Changing a nanobody against a bacterial carboxymuconolactone decarboxylase-like protein

The target was a bacterial carboxymuconolactone decarboxylase-like domain-containing protein: MQEMRSHFGDAADKWIGAIHDIYPEFAKVNVEFPFGELYRRDVVDDKTRELCTVAALTVQGFALPELKVHVKGALNTGSSRAEILEIITQMIAYCGFPAATNALLATKEAFDELDAAS

The starting nanobody, numbered sequentially along its chain, was: QVQLVESGGGLVQPGGSLRLSCAASGFTFSNRNMNWVRQPPGKGLEWVSGINSNGGRTTYADSVEGRFTIIRDNDKKMVYLQMTSLKTEDTAVYYCARYLPGFFGPVFEHEGQGTQVTVSS

A model of the two together, with the target as the first chain:
């Protein structure tokens, strides 16, 4: 049976294509684990999943392009801007002001990008 | 097993209307954001519209905003796409899809055969 087809957004398609060009096996694993396993689980809803991802990327502190993607994902799955900002604010307790401030500034960029596109 | 079954497509003249349906089973529908994507002849998939799990937020591609309306019924596990003012460029196979988080943007997972919409004179 053929695997179910997935549609990626334009940026995701370009990112996956670039990885595939250099190492197809990495691209394969990057697709198969999240989409074949992780995100087929539905114990938590999409909103909760995206807010947790925003929190995790805030604390990591170095994945700001990915944070912007998941801020937009959190909005798309029903979180308000205020809820996203509160999650990031809470992360000060776990990653300190520098990482949380960088996350907040990246979040402002994501909001500005959405406002400019509308 | 997860199933998404699309229906309601057909041949329609420009300016006409259609309502697409998607019946979902095999997953917790009320936890999932749902979307419509389409594949025009000879082209890749493009995102059309999305609706969050409780129906309180809807989004549309610029090319369809104002003409298409996405609706869901969590009790019946159904997603609908009400299309009006159809144009020839809306000709495509339409699929309903689940939202999935993606590294560089949302990912839409579809499983059905799709439903053909053809807009021509």
């Amino acid at each position: 049976m053929q695997e179910m087809r997935s549609h990626f957004g334009d940026a995701a398609d370009k990112w996956i294509g670039a990885i595939h060009d250099i190492y197809p096996e990495f691209a394969k694993v990057n697709v198969e684990f999240p989409f074949g396993e992780l995100y087929r689980r539905d114990v938590v809803d999409d909103k909760t999943r995206e807010l947790c991802t925003v929190a995790a990327l805030t604390v990591q502190g170095f994945a700001l392009p990915e944070l912007k993607v998941h801020v937009k994902g959190a909005l798309n799955t029903g979180s308000s801007r205020a809820e996203i900002l509160e999650i990031i604010t809470q992360m000060i307790a776990y990653c300190g002001f520098p990482a949380a401030t960088n996350a907040l500034l990246a979040t402002k960029e994501a909001f500005d990008e959405l406002d400019a596109a509308s | 097993q997860v199933q998404l079954v699309e229906s309601g497509g057909g041949l329609v003249q420009p300016g006409g209307s259609l309502r697409l349906s998607c019946a979902a089973s095999g997953f917790t529908f009320s936890n999932r954001n749902m979307n419509w994507v389409r594949q025009p002849p000879g082209k890749g998939l493009e995102w059309v519209s999305g609706i969050n799990s409780n129906g309180g937020r809807t989004t549309y591609a610029d090319s369809v905003e104002g003409r298409f309306t996405i609706i869901r019924d969590n009790d019946k596990k159904m997603v609908y796409l009400q299309m009006t003012s159809l144009k020839t460029e809306d000709t495509a196979v339409y699929y309903c899809a689940r939202y999935l988080p993606g590294f560089f943007g949302p990912v839409f997972e579809h499983e059905g055969q799709g439903t053909q919409v053809t807009v021509s004179s």

Every structure here, and every gain, loss or tie in binding, was computed rather than measured.

The first variant changed Leu100 to Ile and Phe108 to Tyr in the binder's third binding loop, CDR3. Carrying both, the binder was predicted to attach more firmly, and it became the best design so far. The starting design had no reliable placement on the target. Now Ile100 rested against target Tyr39, while Tyr108 lay against target His7 with a hydrogen bond between their backbones. Either change could have been responsible.

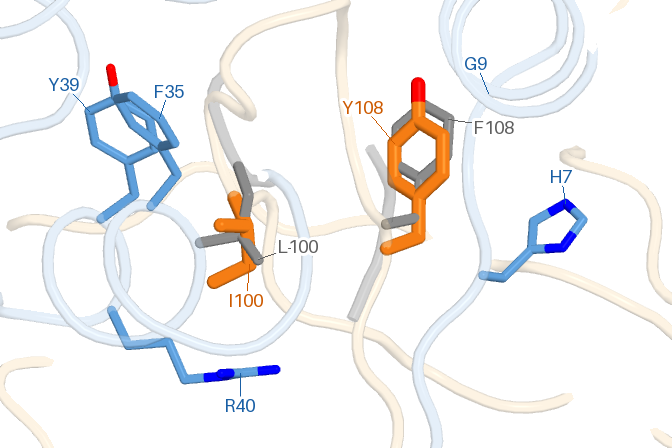
Leu100 to Ile and Phe108 to Tyr, with old side chains gray, new ones orange, and target residues including His7, Phe35 and Tyr39 blue. Throughout, dashed lines are the polar contacts of just the one model drawn; the description keeps to bonds found in a majority of the models.

The next variant combined Arg57 to Tyr in CDR2 with Tyr108 to Gly. All told, it bound far more weakly in the prediction and was set aside. Arg57 had touched target Leu75 and Asn76, and Tyr108 target His7, but no dependable pose remained. Glycine may have loosened the backbone pairing at position 108.

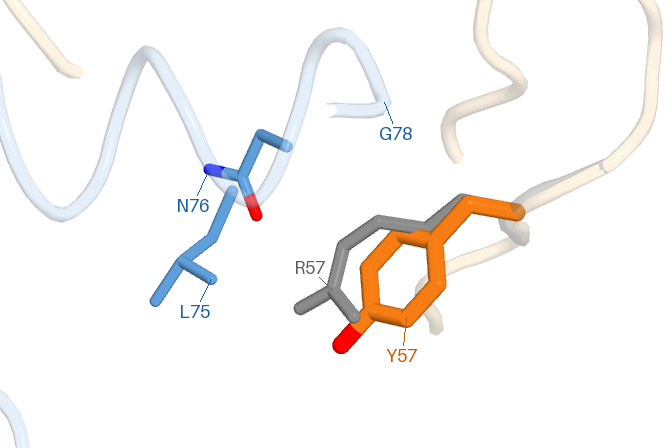
Arg57 to Tyr, laid onto the earlier design's pose, beside target Leu75, Asn76 and Gly78.

Gly102 to Tyr, in CDR3, was predicted to be highly beneficial and was carried forward. Glycine had only grazed the target. Tyrosine nestled among target Ala12, Ile16, Pro34 and Phe35, hydrogen-bonded to target Asn30, and bonded through its backbone to target His70. A ring with a polar tip plausibly suited this nonpolar patch and its polar edge. Nearby, binder Pro101 gained a backbone hydrogen bond to target Tyr39, although binder Glu109 lost its salt bridge to target Arg40.

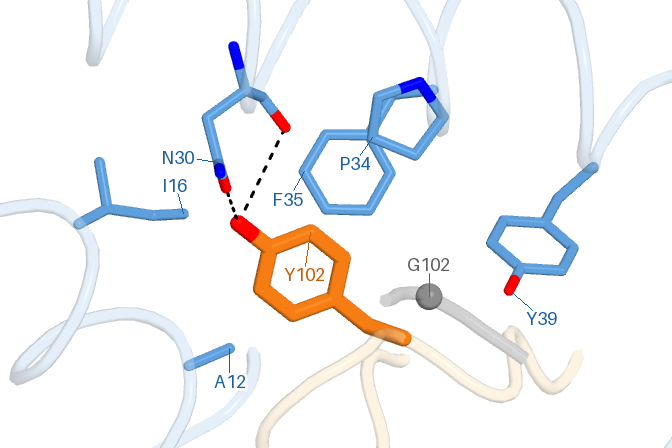
Gly102 to Tyr among target Ala12, Ile16, Asn30, Pro34 and Phe35.

For Thr59 to Ile, just past CDR2, the computed verdict was a roughly equivalent binder, so threonine stayed. Isoleucine leaned on target Asn76, which threonine had hardly reached, but nonpolar contact with this polar residue apparently added little.

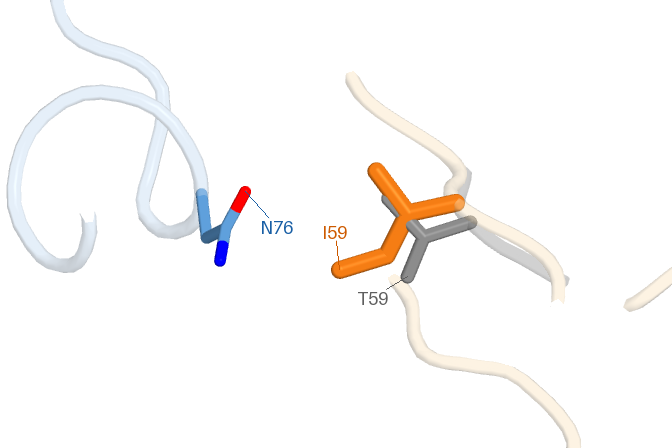
Thr59 to Ile beside target Asn76.

Four CDR3 changes came together: Tyr102 to Gly, Gly105 to Pro, Val107 to Phe and Glu109 to Asp. They sharply lowered predicted affinity and were dropped. In a shifted pose, Phe107 met target Phe8, Ala12 and Phe35, Asp109 formed a salt bridge with target Arg40, and Pro105 found no steady partner. The new contacts seemingly could not replace the tyrosine's network.

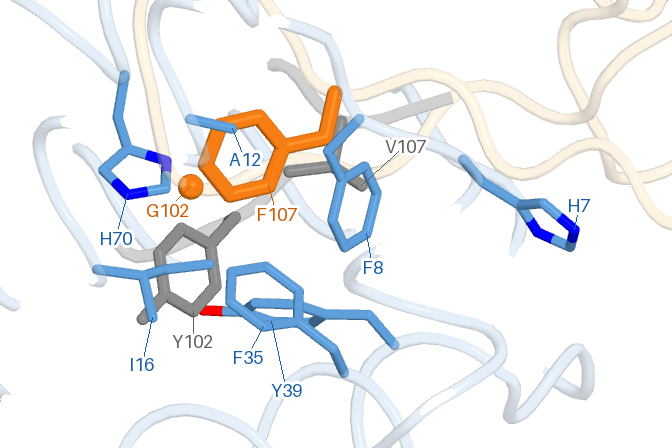
Tyr102 to Gly and Val107 to Phe near target Phe8, Ala12, Ile16 and Phe35.

With Asn31 to Trp in CDR1, plus Pro101 to Asn, Tyr102 to Ile and Gly105 to Met, the binder was expected to attach far less firmly, and none was kept. Trp31 lay along target Val43 to Asp45 but lost a hydrogen bond to target Asp42. Asn101 bonded to target Glu50 and His70, and Met105 reached target Trp15. Ile102 still touched target Pro34 and Phe35 but lost the bonds to target Asn30 and His70, suggesting that nonpolar bulk alone was insufficient there.

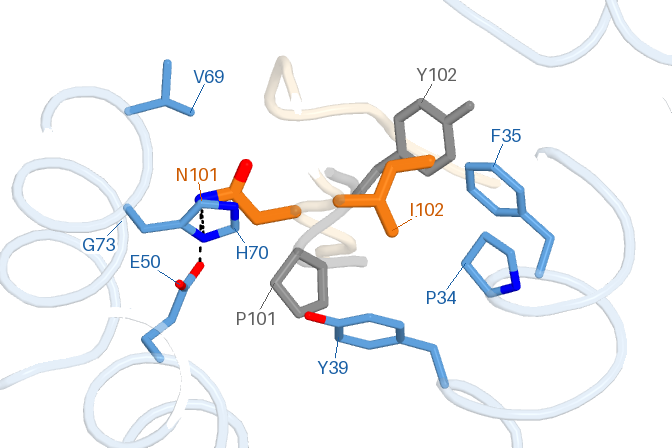
Tyr102 to Ile and Pro101 to Asn near target Pro34, Phe35, Glu50 and His70.

Another variant changed Arg32 to Tyr, Arg57 to His, Tyr99 to Asn and Phe103 to Val, across all three loops. Overall, its modelled binding was far weaker, and it was discarded. No credible pose survived. Arg32 had formed a salt bridge with target Asp46, and Arg57, Tyr99 and Phe103 had hydrogen-bonded to target Leu75, Glu50 and His70, respectively. The individual losses could not be weighed apart.

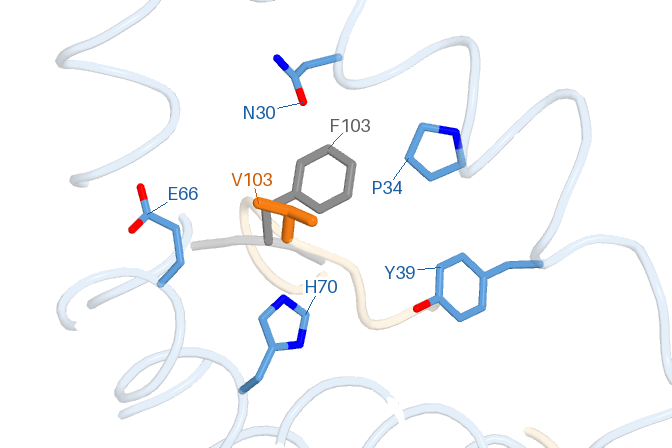
Phe103 to Val with target Asn30, Pro34, Glu66 and His70.

Thr28 to Lys, Asn31 to Arg, Tyr102 to Gly and Tyr108 to Phe were together predicted to be very detrimental and were not adopted. The two positive CDR1 residues stayed beside the target's acidic stretch from Asp42 to Asp46 without forming salt bridges. The pose shifted, Gly102 kept only its backbone bond to target His70, and Phe108 lost the pairing with target Phe8. These CDR3 losses offered the likelier explanation.

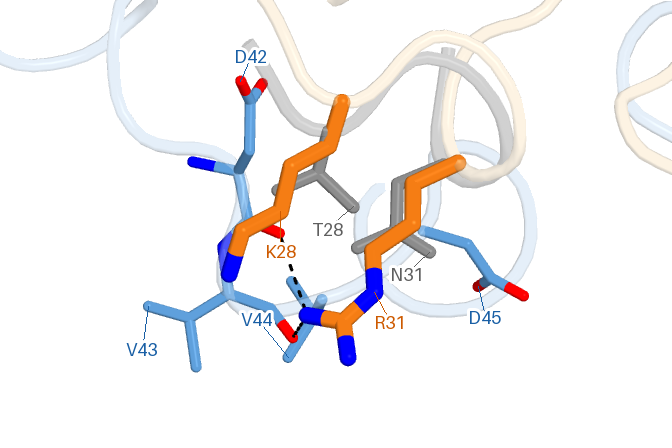
Asn31 to Arg and Thr28 to Lys beside target Asp42, Val43, Val44 and Asp45.

For Arg57 to Tyr with Thr59 to Gln, the predicted verdict was an impaired binder, and neither was retained. Tyr57 covered target Leu75, Asn76 and Gly78 but lost arginine's hydrogen bond to the Leu75 backbone, while Gln59 only brushed target Asn76. Arginine may have better suited this helix end, where backbone oxygens tend to be exposed.

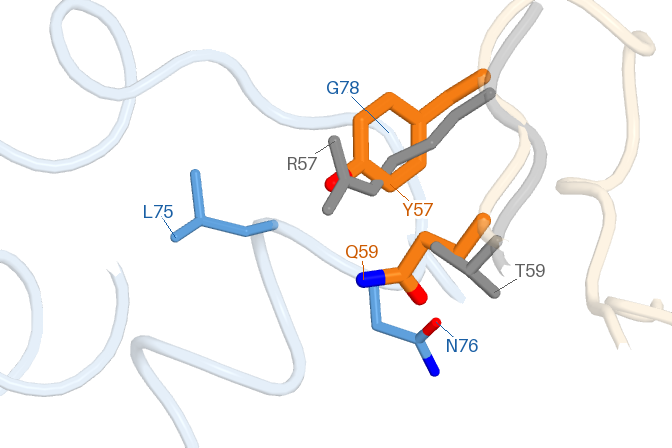
Arg57 to Tyr and Thr59 to Gln beside target Leu75, Asn76 and Gly78.

Thr28 to Ile, Asn31 to Arg and Asn33 to Thr in CDR1, with Ser53 to Gly in CDR2, boosted predicted affinity, and all four entered the best design so far. Arg31 hydrogen-bonded to the backbone of target Val43 as well as Asp42, perhaps helped by its longer reach. Ile28 and Thr33 kept backbone bonds to target Asp42 and Asp46, respectively, but lost side-chain bonds. Position 53 had no steady contact either way. Elsewhere, binder Arg57 moved its hydrogen bond from target Leu75 to Asn76, and binder Phe103 met target Glu66. No single change could be credited.

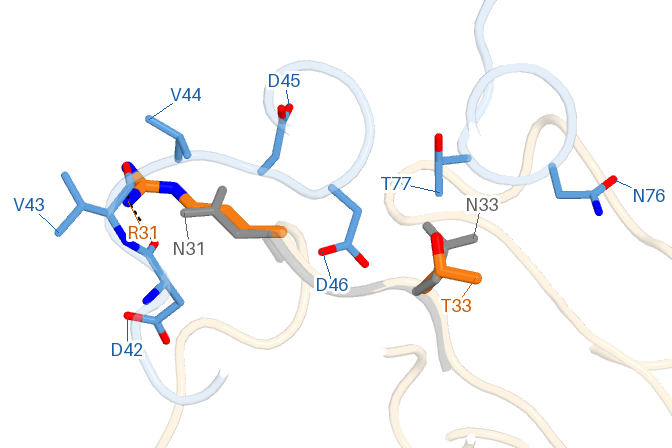
Asn31 to Arg and Asn33 to Thr near target Asp42, Val43, Asp46 and Thr77.

Carrying Ile28 to Leu, Pro101 to Arg, Gly105 to Asp and His110 to Trp, the binder was predicted to hold far less firmly, so these were dropped. Leu28 behaved like isoleucine, and Asp105 scarcely met the target. Arg101 formed a salt bridge with target Glu66 but lost the backbone bond to target Tyr39, while Trp110 paired with target Arg5 instead of Ser6. The pose moved and binder Arg32 lost its salt bridge, so the new contacts probably came at the expense of better ones.

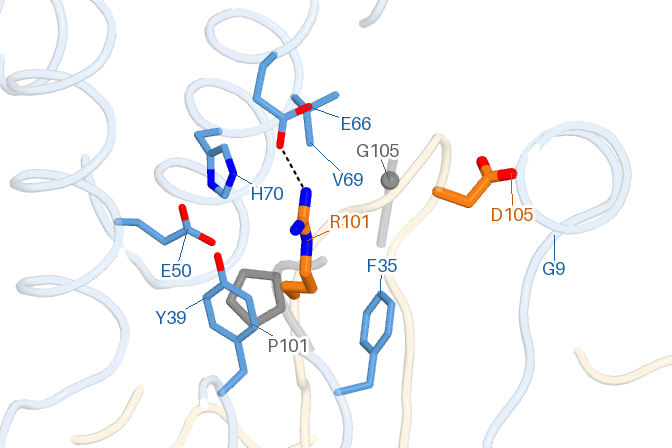
Pro101 to Arg and Gly105 to Asp near target Gly9, Tyr39, Glu66 and His70.

The variant with Pro101 to Phe alone bound far more weakly in the model, and proline stayed. Proline had fitted against target Tyr39 and Glu50, with a backbone bond to Tyr39. Phenylalanine instead touched target Arg49, Thr53 and His70, and binder Arg32, Asn52 and Arg57 each lost a polar contact. The ring was probably too large to leave the surrounding interface intact.

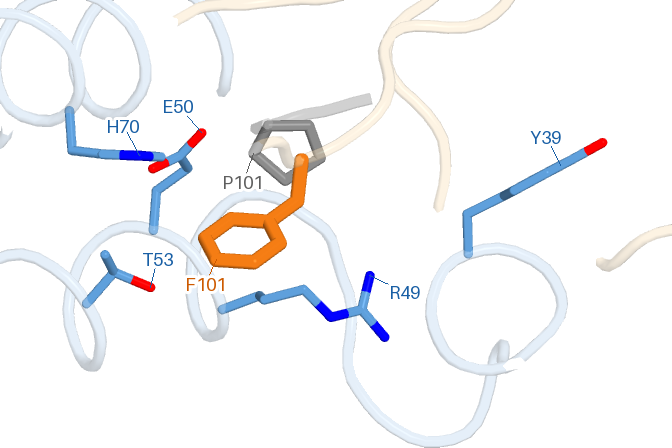
Pro101 to Phe among target Tyr39, Arg49, Glu50, Thr53 and His70.

Arg31 to Ser, Arg57 to Lys, Ile100 to Arg and Tyr108 to Phe were computed to be strongly detrimental as a set and were left behind. Short Ser31 lost the bonds to the target backbone at Asp42 and Val43, and Phe108 lost its pairing with target Phe8. Lys57 bonded to target Leu75 instead of Asn76, and Arg100 added a bond to target Tyr39, apparently without compensating.

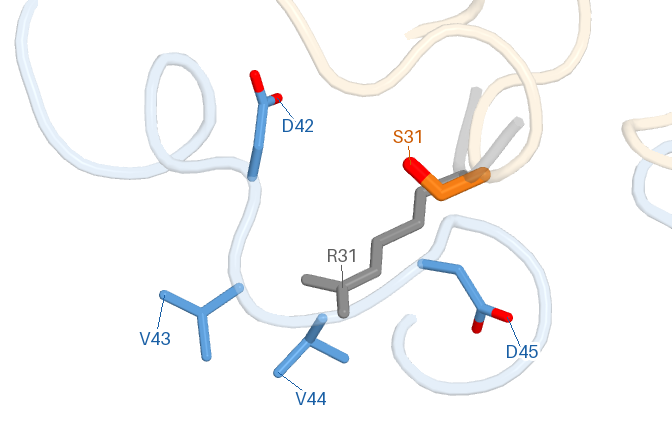
Arg31 to Ser beside target Asp42, Val43, Val44 and Asp45.

For Tyr102 to Gly, Phe104 to Tyr, Tyr108 to Phe and Glu109 to Val, the modelled verdict was a severely impaired binder, which was not kept. Tyr104 took over some of Tyr102's partners, target Ala12, Ile16 and Asn30. However, Phe108 came away from target Phe8, and Val109 lost glutamate's hydrogen bond to target His7. Partly refilling the patch seemed insufficient with the grip on this target strand weakened.

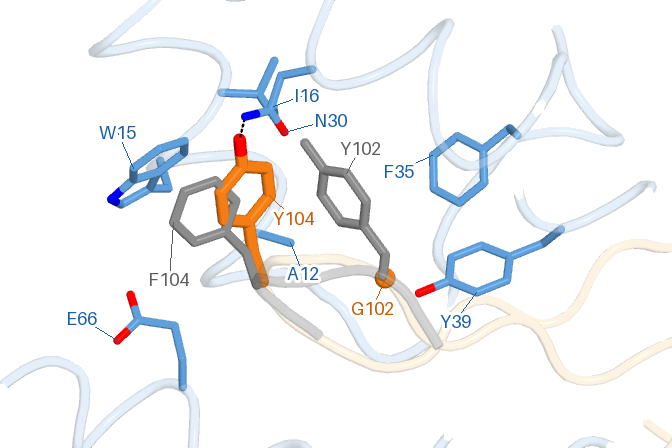
Phe104 to Tyr and Tyr102 to Gly among target Ala12, Trp15, Ile16 and Asn30.

Ile28 to Thr with Tyr102 to Gly greatly lowered predicted affinity and was rejected. Thr28 made the same contacts with target Asp42 as isoleucine, whereas Gly102 gave up the nonpolar patch and the bond to target Asn30. Binder Arg32 also lost its salt bridge. Given the earlier gain from Gly102 to Tyr alone, the missing tyrosine was the probable cause.

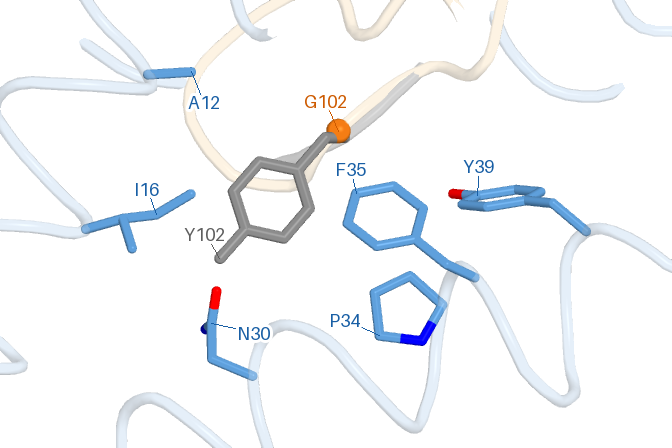
Tyr102 to Gly among target Ala12, Ile16, Asn30, Pro34 and Phe35.

With Phe27 to Val in CDR1, Arg57 to Asn, Tyr99 to His and Tyr108 to Asp, the binder was expected to attach far less firmly, and the set was discarded. It could no longer be placed reliably. Phe27 had been marginal, but Arg57 had bonded to target Asn76, Tyr99 to target Glu50, and Tyr108 to target Phe8. Disturbing those separate footholds together may have undone the pose.

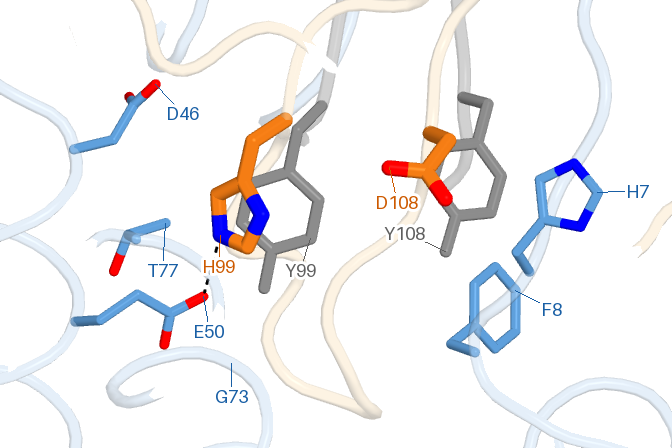
Tyr99 to His and Tyr108 to Asp with target Phe8, Glu50 and Thr77.

The Asn52 to Gln variant, altered only in CDR2, was predicted to bind far more weakly, so asparagine remained. Glutamine still touched target Thr77 but lost the hydrogen bond to its backbone, and binder Arg57 switched its bond from target Asn76 to Leu75. One extra methylene probably misplaced the amide, although the contacts did not fully explain so large a drop.

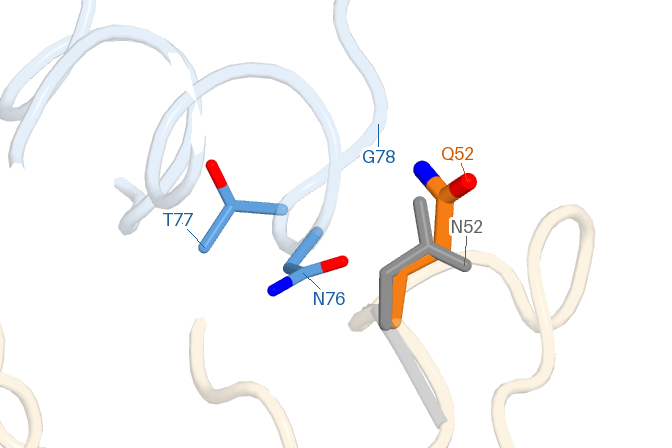
Asn52 to Gln beside target Asn76, Thr77 and Gly78.

Asn52 to Ser, Tyr102 to His, Phe103 to Thr and His110 to Ala were jointly predicted to be very harmful to binding and were not kept. Ser52 lost the bond to target Thr77. His102 preserved most of tyrosine's contacts but missed target Ala12. Thr103 and Ala110 kept their backbone bonds while losing packing against target Glu66 and Ser6, respectively. Several modest losses from smaller side chains may have added up.

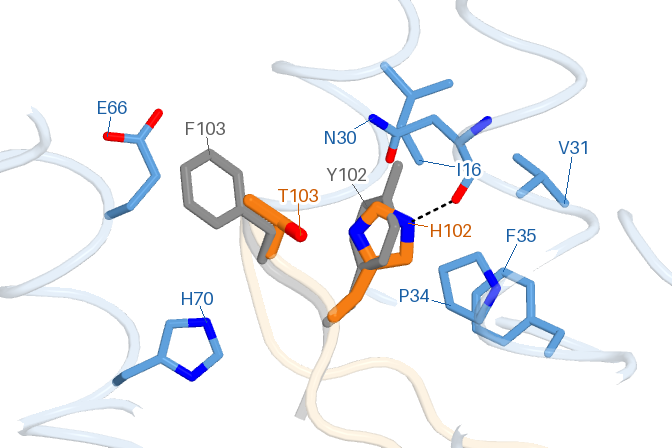
Tyr102 to His and Phe103 to Thr near target Ile16, Asn30, Glu66 and His70.

The best design overall, predicted to bind far better than the start, combined Thr28 to Ile, Asn31 to Arg, Asn33 to Thr, Ser53 to Gly, Leu100 to Ile, Gly102 to Tyr and Phe108 to Tyr: QVQLVESGGGLVQPGGSLRLSCAASGFIFSRRTMNWVRQPPGKGLEWVSGINGNGGRTTYADSVEGRFTIIRDNDKKMVYLQMTSLKTEDTAVYYCARYIPYFFGPVYEHEGQGTQVTVSS

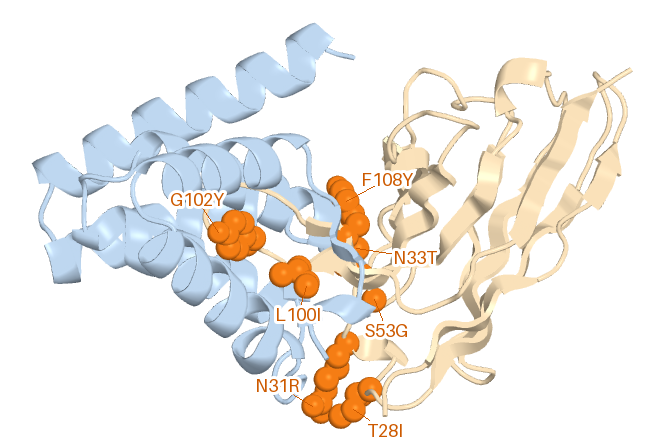
The whole final complex, with the target pale blue, the binder pale orange and side chains that differ from the start as orange spheres.

The predictions favored a binder anchored by Tyr102, with its ring against target Ala12, Ile16, Pro34 and Phe35 and a hydrogen bond to target Asn30. Single changes also supported compact Pro101 beside target Tyr39 and the short amide of Asn52 at target Thr77. With less certainty, because their changes came in groups, the predictions favored binder Arg31 and Arg32 along the target's acidic stretch, Arg57 at target Asn76, Tyr99 at target Glu50, nonpolar Ile100 on target Phe35 and Tyr39, and Tyr108 and His110 paired with the target strand from Ser6 to Phe8. They disfavored removing the ring at binder position 102, enlarging position 101 or lengthening position 52, and new salt bridges did not rescue variants that lost these established contacts.